The target is the polyhydroxyalkanoic acid system protein (PHA_gran_rgn) from Rosistilla.

Target sequence: MPKVNSQVTNTLGKEKAKEKLDYMAERMERDYGDKVKNMQRVWEEDTLTISFEAMGFKIKSLLSVSEDVVDVESQLPLAAMPFKGMVQTRMVDTLQKMLS

Starting minibinder sequence: NKKEKRAARKLDLLVMAFFINILLANFAAQLYIEKLKEGESEEEAIKEVAKILNKALDKLDKEVDKEIEEIEKEEEQ

All structures and binding outcomes here are computational predictions, not measurements.

The first design carried A29S/L53I, and the modelled interface deteriorated, leaving the starting sequence as the baseline. The binder's Ala29 had nestled among target residues Phe57, Pro77, Ala79 and Ala80. Serine hydrogen-bonded to the Ala80 backbone but lost Pro77, while isoleucine at 53 kept the target's Met86 and gave up Phe83. The new hydrogen bond apparently did not make up for poorer nonpolar packing.

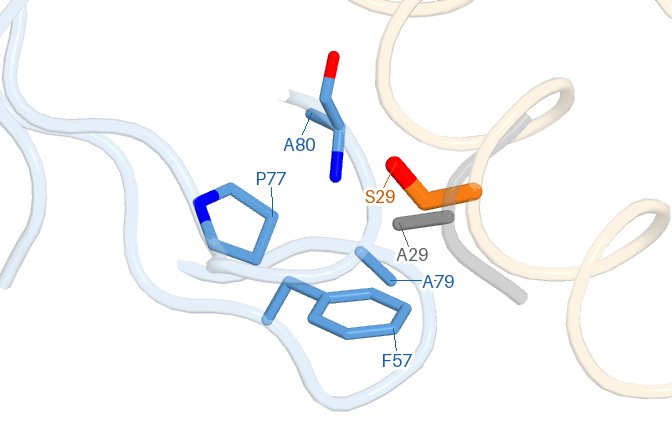
A29S beside target Phe57, Pro77, Ala79 and Ala80, with the old side chain gray, the new one orange and the target's residues blue. Dashes in these pictures mark polar contacts in a single prediction; the text counts only contacts that most of the models share.

With L11V/I46W, the modelled interface deteriorated sharply. The binder's Leu11 had spanned target Tyr23 and Met98, but the shorter valine reached only Tyr23, and neighbouring Asp12 lost its hydrogen bond to that tyrosine. On the second helix, Trp46 added a contact with target Phe83 and a hydrogen bond to the Pro82 backbone. The losses near position 11 may explain the result, though the bulky tryptophan could also have contributed.

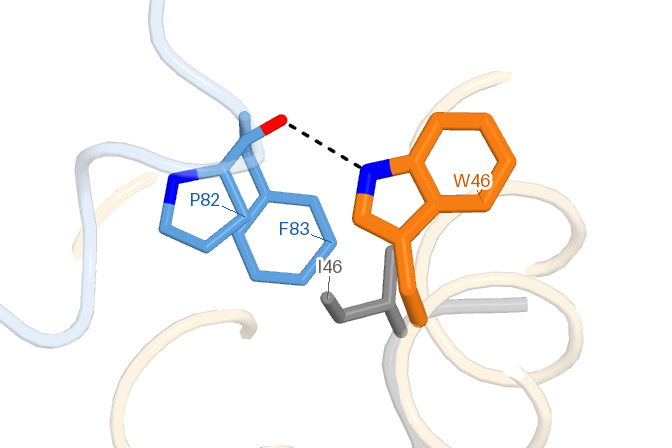
I46W beside target Pro82 and Phe83.

F18R/F19Y caused a large deterioration in the modelled interface. The binder's Phe18 had occupied a hydrophobic patch formed by target Met24, Met28, Met91 and Leu95, and arginine retained only Met24 and Leu95. Tyrosine at 19 kept the target's Tyr32 and Val36 but lost Met28, Met39 and Phe52. Burying a charge among nonpolar side chains is costly, which made Arg18 the stronger suspect.

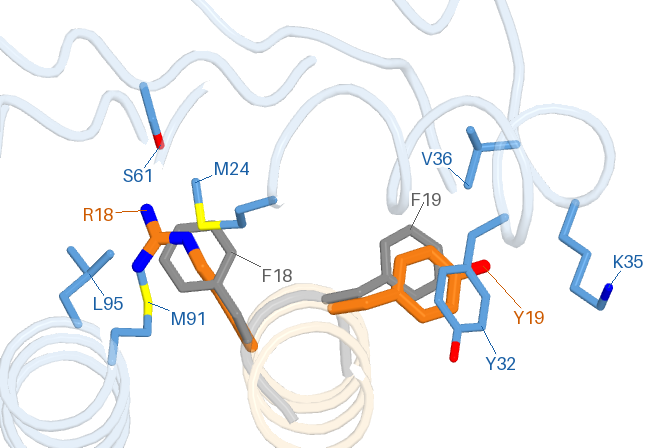
F18R/F19Y with target Met24, Tyr32, Val36, Met91 and Leu95.

Next came L11I/A29E, and the modelled interface deteriorated markedly. Like valine, isoleucine at 11 lost the target's Met98, suggesting that a beta-branched side chain fitted less well than leucine. Glutamate at 29 lost target Phe57 and Ala80, and probably brought too much bulk and charge to a tight site.

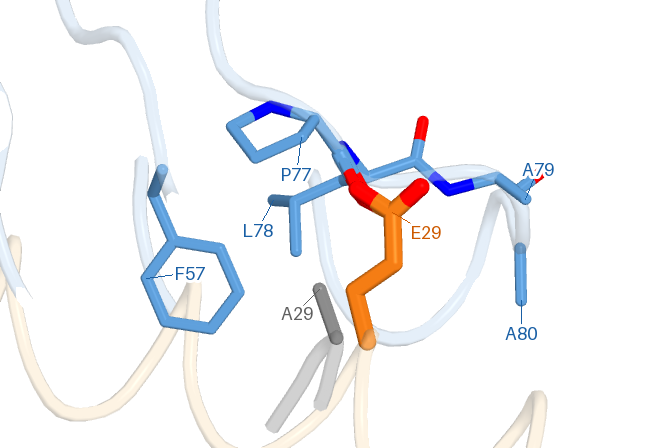
A29E near target Phe57, Pro77, Ala79 and Ala80.

A8R/Y32H improved the modelled interface and became the baseline. The binder's Tyr32 had rested against target Ala79, Pro82 and Phe83. Histidine kept a flat ring against the latter two and formed a hydrogen bond to the Ala79 backbone. Position 8 only grazed target Tyr23 as either alanine or arginine, so histidine offered the more visible explanation, although the replacements were not tested separately.

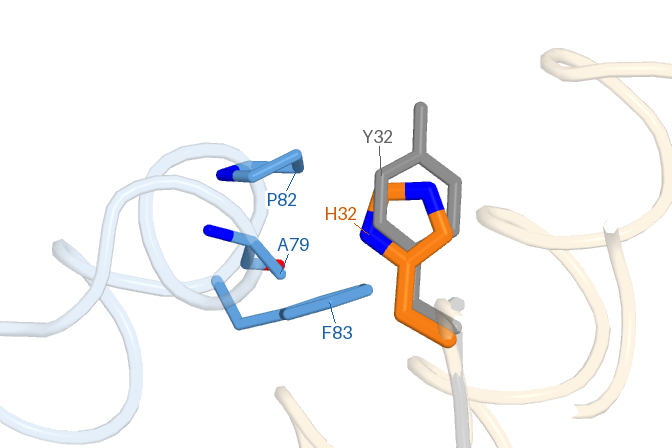
Y32H with target Ala79, Pro82 and Phe83.

F27W/A50Y left the modelled interface essentially unchanged and was not kept. Tryptophan at 27 lay against target Met55 just as phenylalanine had, and tyrosine at 50 extended that position's reach from target Phe83 to Met86. The binder's Asn21 gained hydrogen bonds, but its Asp58 lost a salt bridge to target Arg90, so gains and losses may have cancelled.

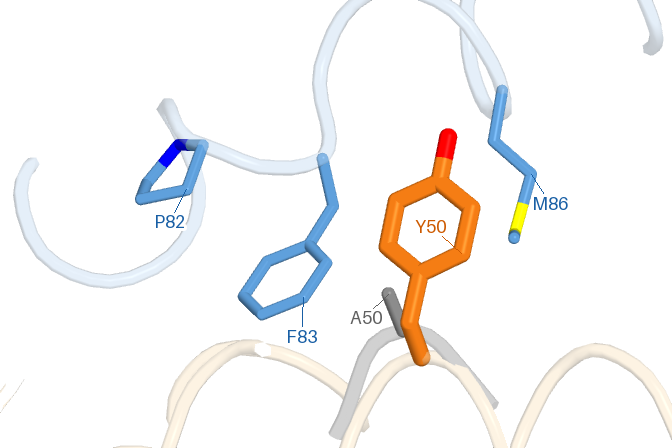
A50Y beside target Pro82, Phe83 and Met86.

Under L14G/F27K, the modelled interface deteriorated. The binder's Leu14 had covered target Thr94, Lys97 and Met98, whereas glycine made almost no contact. Lysine at 27 still lay against target Met55. Glycine was the likelier cause, since it both removes packing surface and tends to destabilize helices.

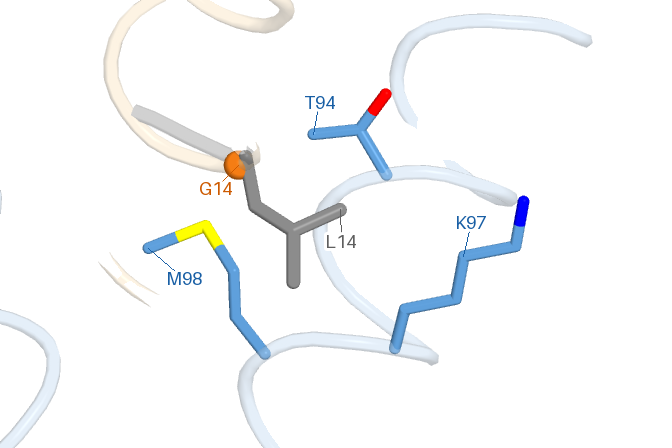
L14G opposite target Thr94, Lys97 and Met98.

The design with V15T/F18K produced a steep deterioration in the modelled interface. Threonine at 15 kept the contact with target Met24 and added Met28. Lysine at 18 still touched target Met24, Met28 and Leu95 but lost Met91. As with arginine, a charge in this methionine-rich patch probably mattered more than the surviving contacts suggested.

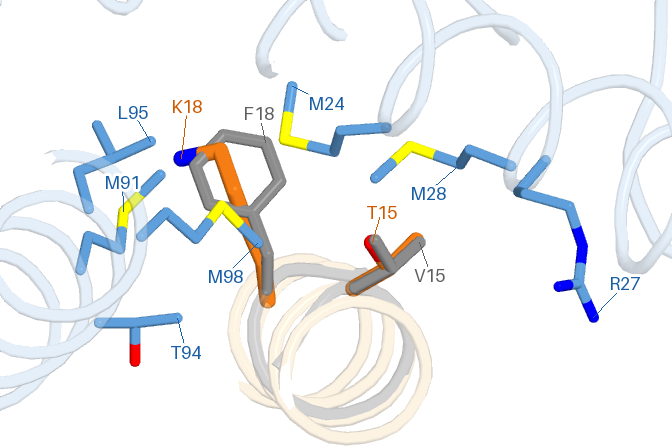
V15T/F18K with target Met24, Met28, Met91 and Leu95.

With F18L/A28W, the modelled interface deteriorated severely. Leucine at 18 touched only Met28 and Met91 of the target. The binder's Ala28 had sat against target Phe83, yet the much larger tryptophan scarcely reached it, and the binder's Asn26 lost its hydrogen bonds to the backbone of target Ala54 and Phe57. One reading is that tryptophan did not fit and disturbed the seating of the helix.

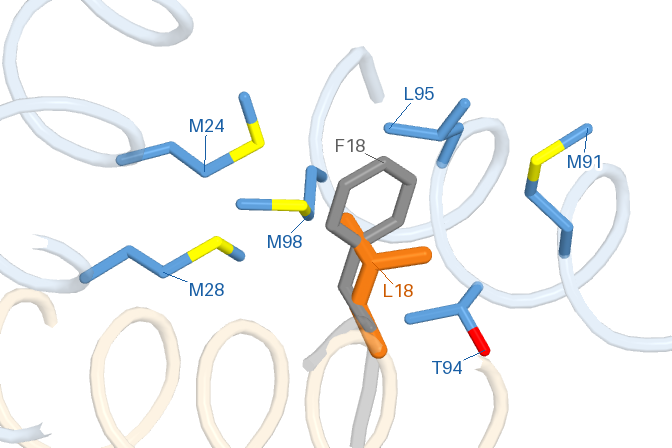
F18L among target Met24, Met28, Met91, Leu95 and Met98.

I22V/A50I made no appreciable difference to the modelled interface, and the baseline stood. Valine at 22 preserved the contacts with target Phe52 and Ile59 and added Met91, while isoleucine at 50 met target Phe83 as alanine had. Both positions seemed to tolerate these nonpolar substitutes.

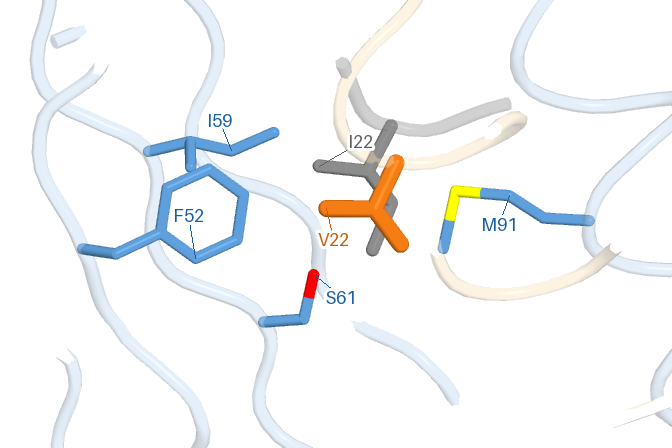
I22V with target Phe52, Ile59 and Met91.

For F19E/N26G, the modelled interface deteriorated. Glutamate at 19 lost target Val36, Met39 and Phe52 and put a negative charge close to the target's Asp31. Glycine at 26 could not make asparagine's side-chain hydrogen bonds to the target backbone at Ala54 and Phe57. Either replacement could have accounted for the decline.

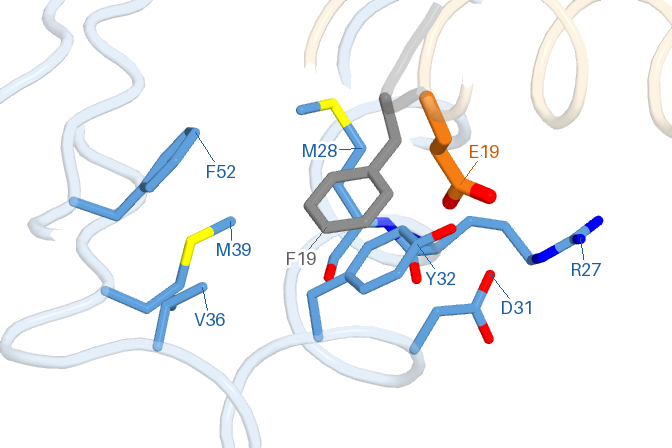
F19E with target Met28, Asp31, Tyr32, Val36, Met39 and Phe52.

F18L/H32Y left the modelled interface about level with the baseline, which was retained. This time Leu18 contacted target Met24, Met28, Met91 and Met98, while restoring tyrosine at binder position 32 removed the hydrogen bond to target Ala79. Leucine was evidently acceptable at 18, pointing to Trp28 as the likelier problem in the earlier pairing.

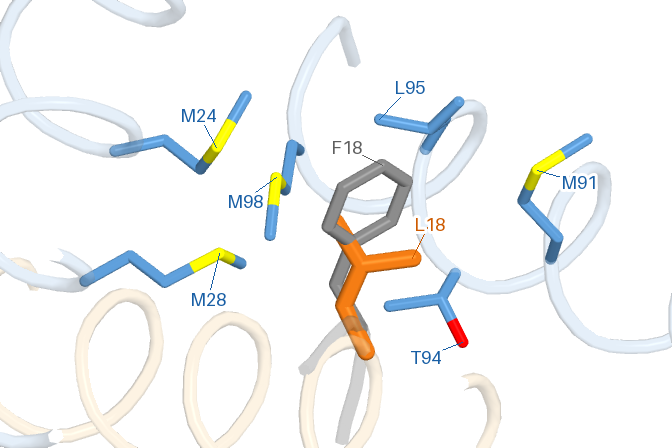
F18L beside target Met24, Met28, Met91 and Met98.

A17E/A29Q brought a deterioration in the modelled interface. Glutamate at 17 formed a hydrogen bond to target Thr94, which alanine had only brushed. Glutamine at 29 kept all of alanine's partners, but nearby the binder's Asn26 lost its bond to target Phe57, and its Phe27 left target Met55. Crowding at 29 was plausible, as every design with something larger than alanine there had fared worse.

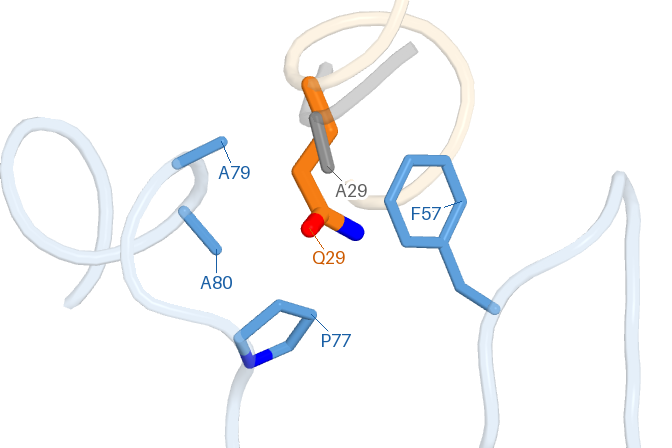
A29Q with target Phe57, Pro77, Ala79 and Ala80.

With F18L/N54E, the modelled interface improved, and this design took over as the baseline. Leu18 traded target Leu95 for Met98 while keeping Met24, Met28 and Met91, and the binder's Val15 also gained Met98. Glutamate at 54 lay against target Met86 as asparagine had. Unlike the previous Leu18 design, this one retained His32 and added Glu54, but the contacts did not reveal which replacement supplied the gain.

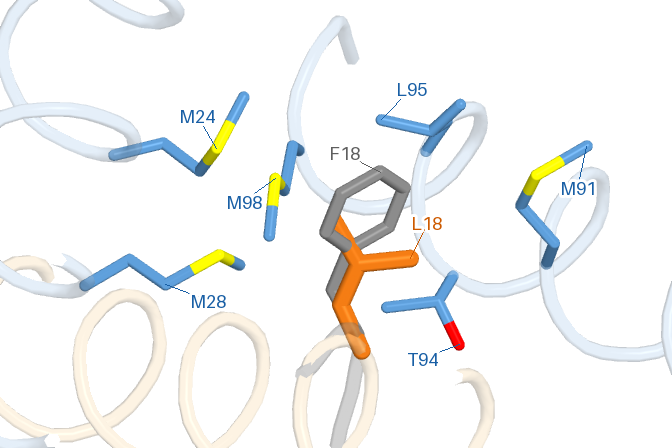
F18L against target Met24, Met28, Met91, Leu95 and Met98.

After F19Y/Q30R, the modelled interface was much the same, and neither replacement was carried forward. Tyrosine at 19 again kept only Tyr32 and Val36 on the target, and position 30 stayed at the fringe of target Met55 and Phe57. The lost contacts appeared to cost little, which supported Arg18 as the main liability when Tyr19 was tried before.

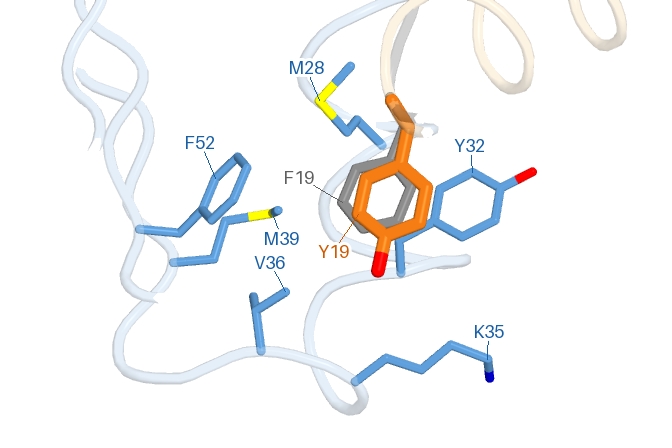
F19Y with target Met28, Tyr32, Val36, Met39 and Phe52.

D12S/L14F led to a pronounced deterioration of the modelled interface. The binder's Asp12 had made a hydrogen bond to target Tyr23 and a salt bridge to Arg27, and serine made neither. Phenylalanine at 14 kept target Thr94 and Met98 but exchanged Lys97 for Leu95. The whole binder shifted, possibly because that end of the helix had lost its polar anchor.

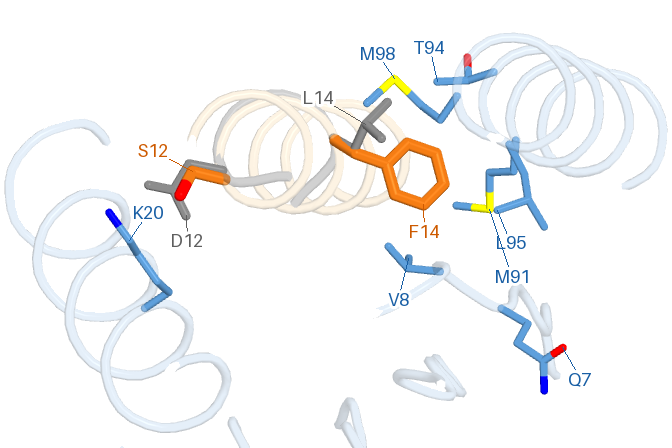
D12S/L14F near target Lys20, Thr94, Leu95 and Met98, with the old binder laid onto the new pose.

L14Y/V15T improved the modelled interface and became the baseline. Tyrosine at 14 covered the same target residues as leucine, Thr94, Lys97 and Met98, and its ring and hydroxyl may have suited that partly polar surface. Threonine at 15 kept target Met24 and Met28 but gave up Arg27 and Met98, while the binder's Leu18 gained target Thr94 and Leu95 and lost Met28. Since an aromatic at 14 and threonine at 15 were both accommodated here, their earlier partners, Ser12 and Lys18, looked more responsible for those setbacks.

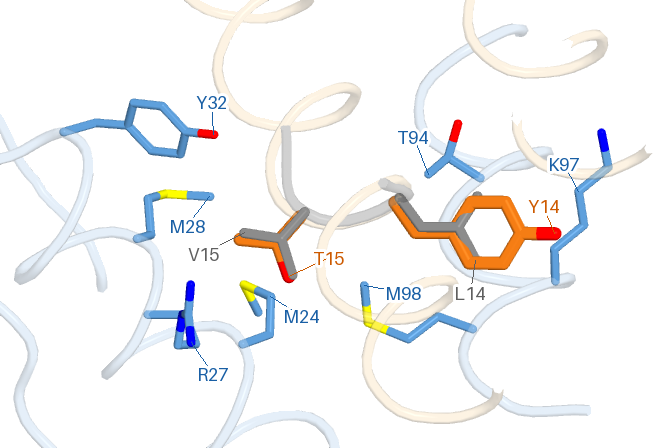
L14Y/V15T with target Met24, Arg27, Met28, Thr94, Lys97 and Met98.

That design was the best overall, combining A8R/L14Y/V15T/F18L/Y32H/N54E. Its modelled interface was confidently predicted and greatly improved over the start.

Final sequence: NKKEKRARRKLDLYTMALFINILLANFAAQLHIEKLKEGESEEEAIKEVAKILEKALDKLDKEVDKEIEEIEKEEEQ

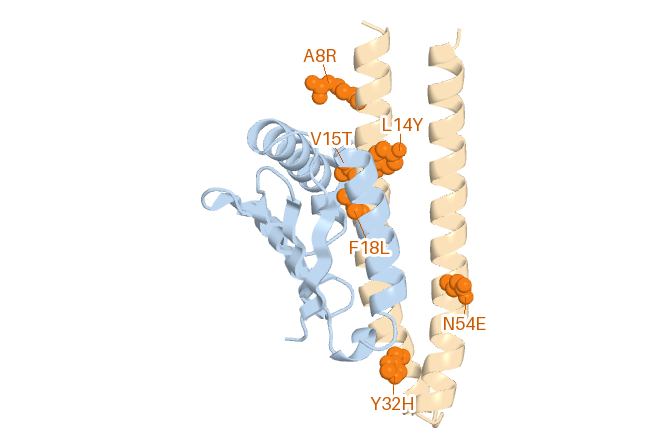
The final complex, with the target pale blue, the binder pale orange and the side chains that differ from the start as orange spheres.

For this target, the predictions favored a largely nonpolar face on the binder's first helix. Position 18 suited leucine or phenylalanine against target Met24, Met91 and their neighbours. Position 19 took phenylalanine or tyrosine beside target Tyr32 and Val36, and position 22 took isoleucine or valine against target Phe52 and Ile59. The best design had leucine at 11 and tyrosine at 14 covering target Met98, threonine at 15, and small alanines at 28 and 29 where the helix passed close to the target.

The favored polar residues had specific partners: binder Asp12 with target Tyr23 and Arg27, binder Asn26 with the target's Ala54 backbone, and binder His32 with the target's Ala79 backbone. The second helix covered target Phe83 and Met86, using Leu53 among others, and offered Asp58 and Asp61 to target Arg90, although the Asp58 bridge seemed dispensable.

The predictions argued against charge at 18 or 19, beta-branching at 11, glycine at 14 or 26, removing Asp12, and enlarging 28 or 29. Because the replacements always came in pairs, these preferences are inferences, best supported at 18 and 29, where several variants agreed.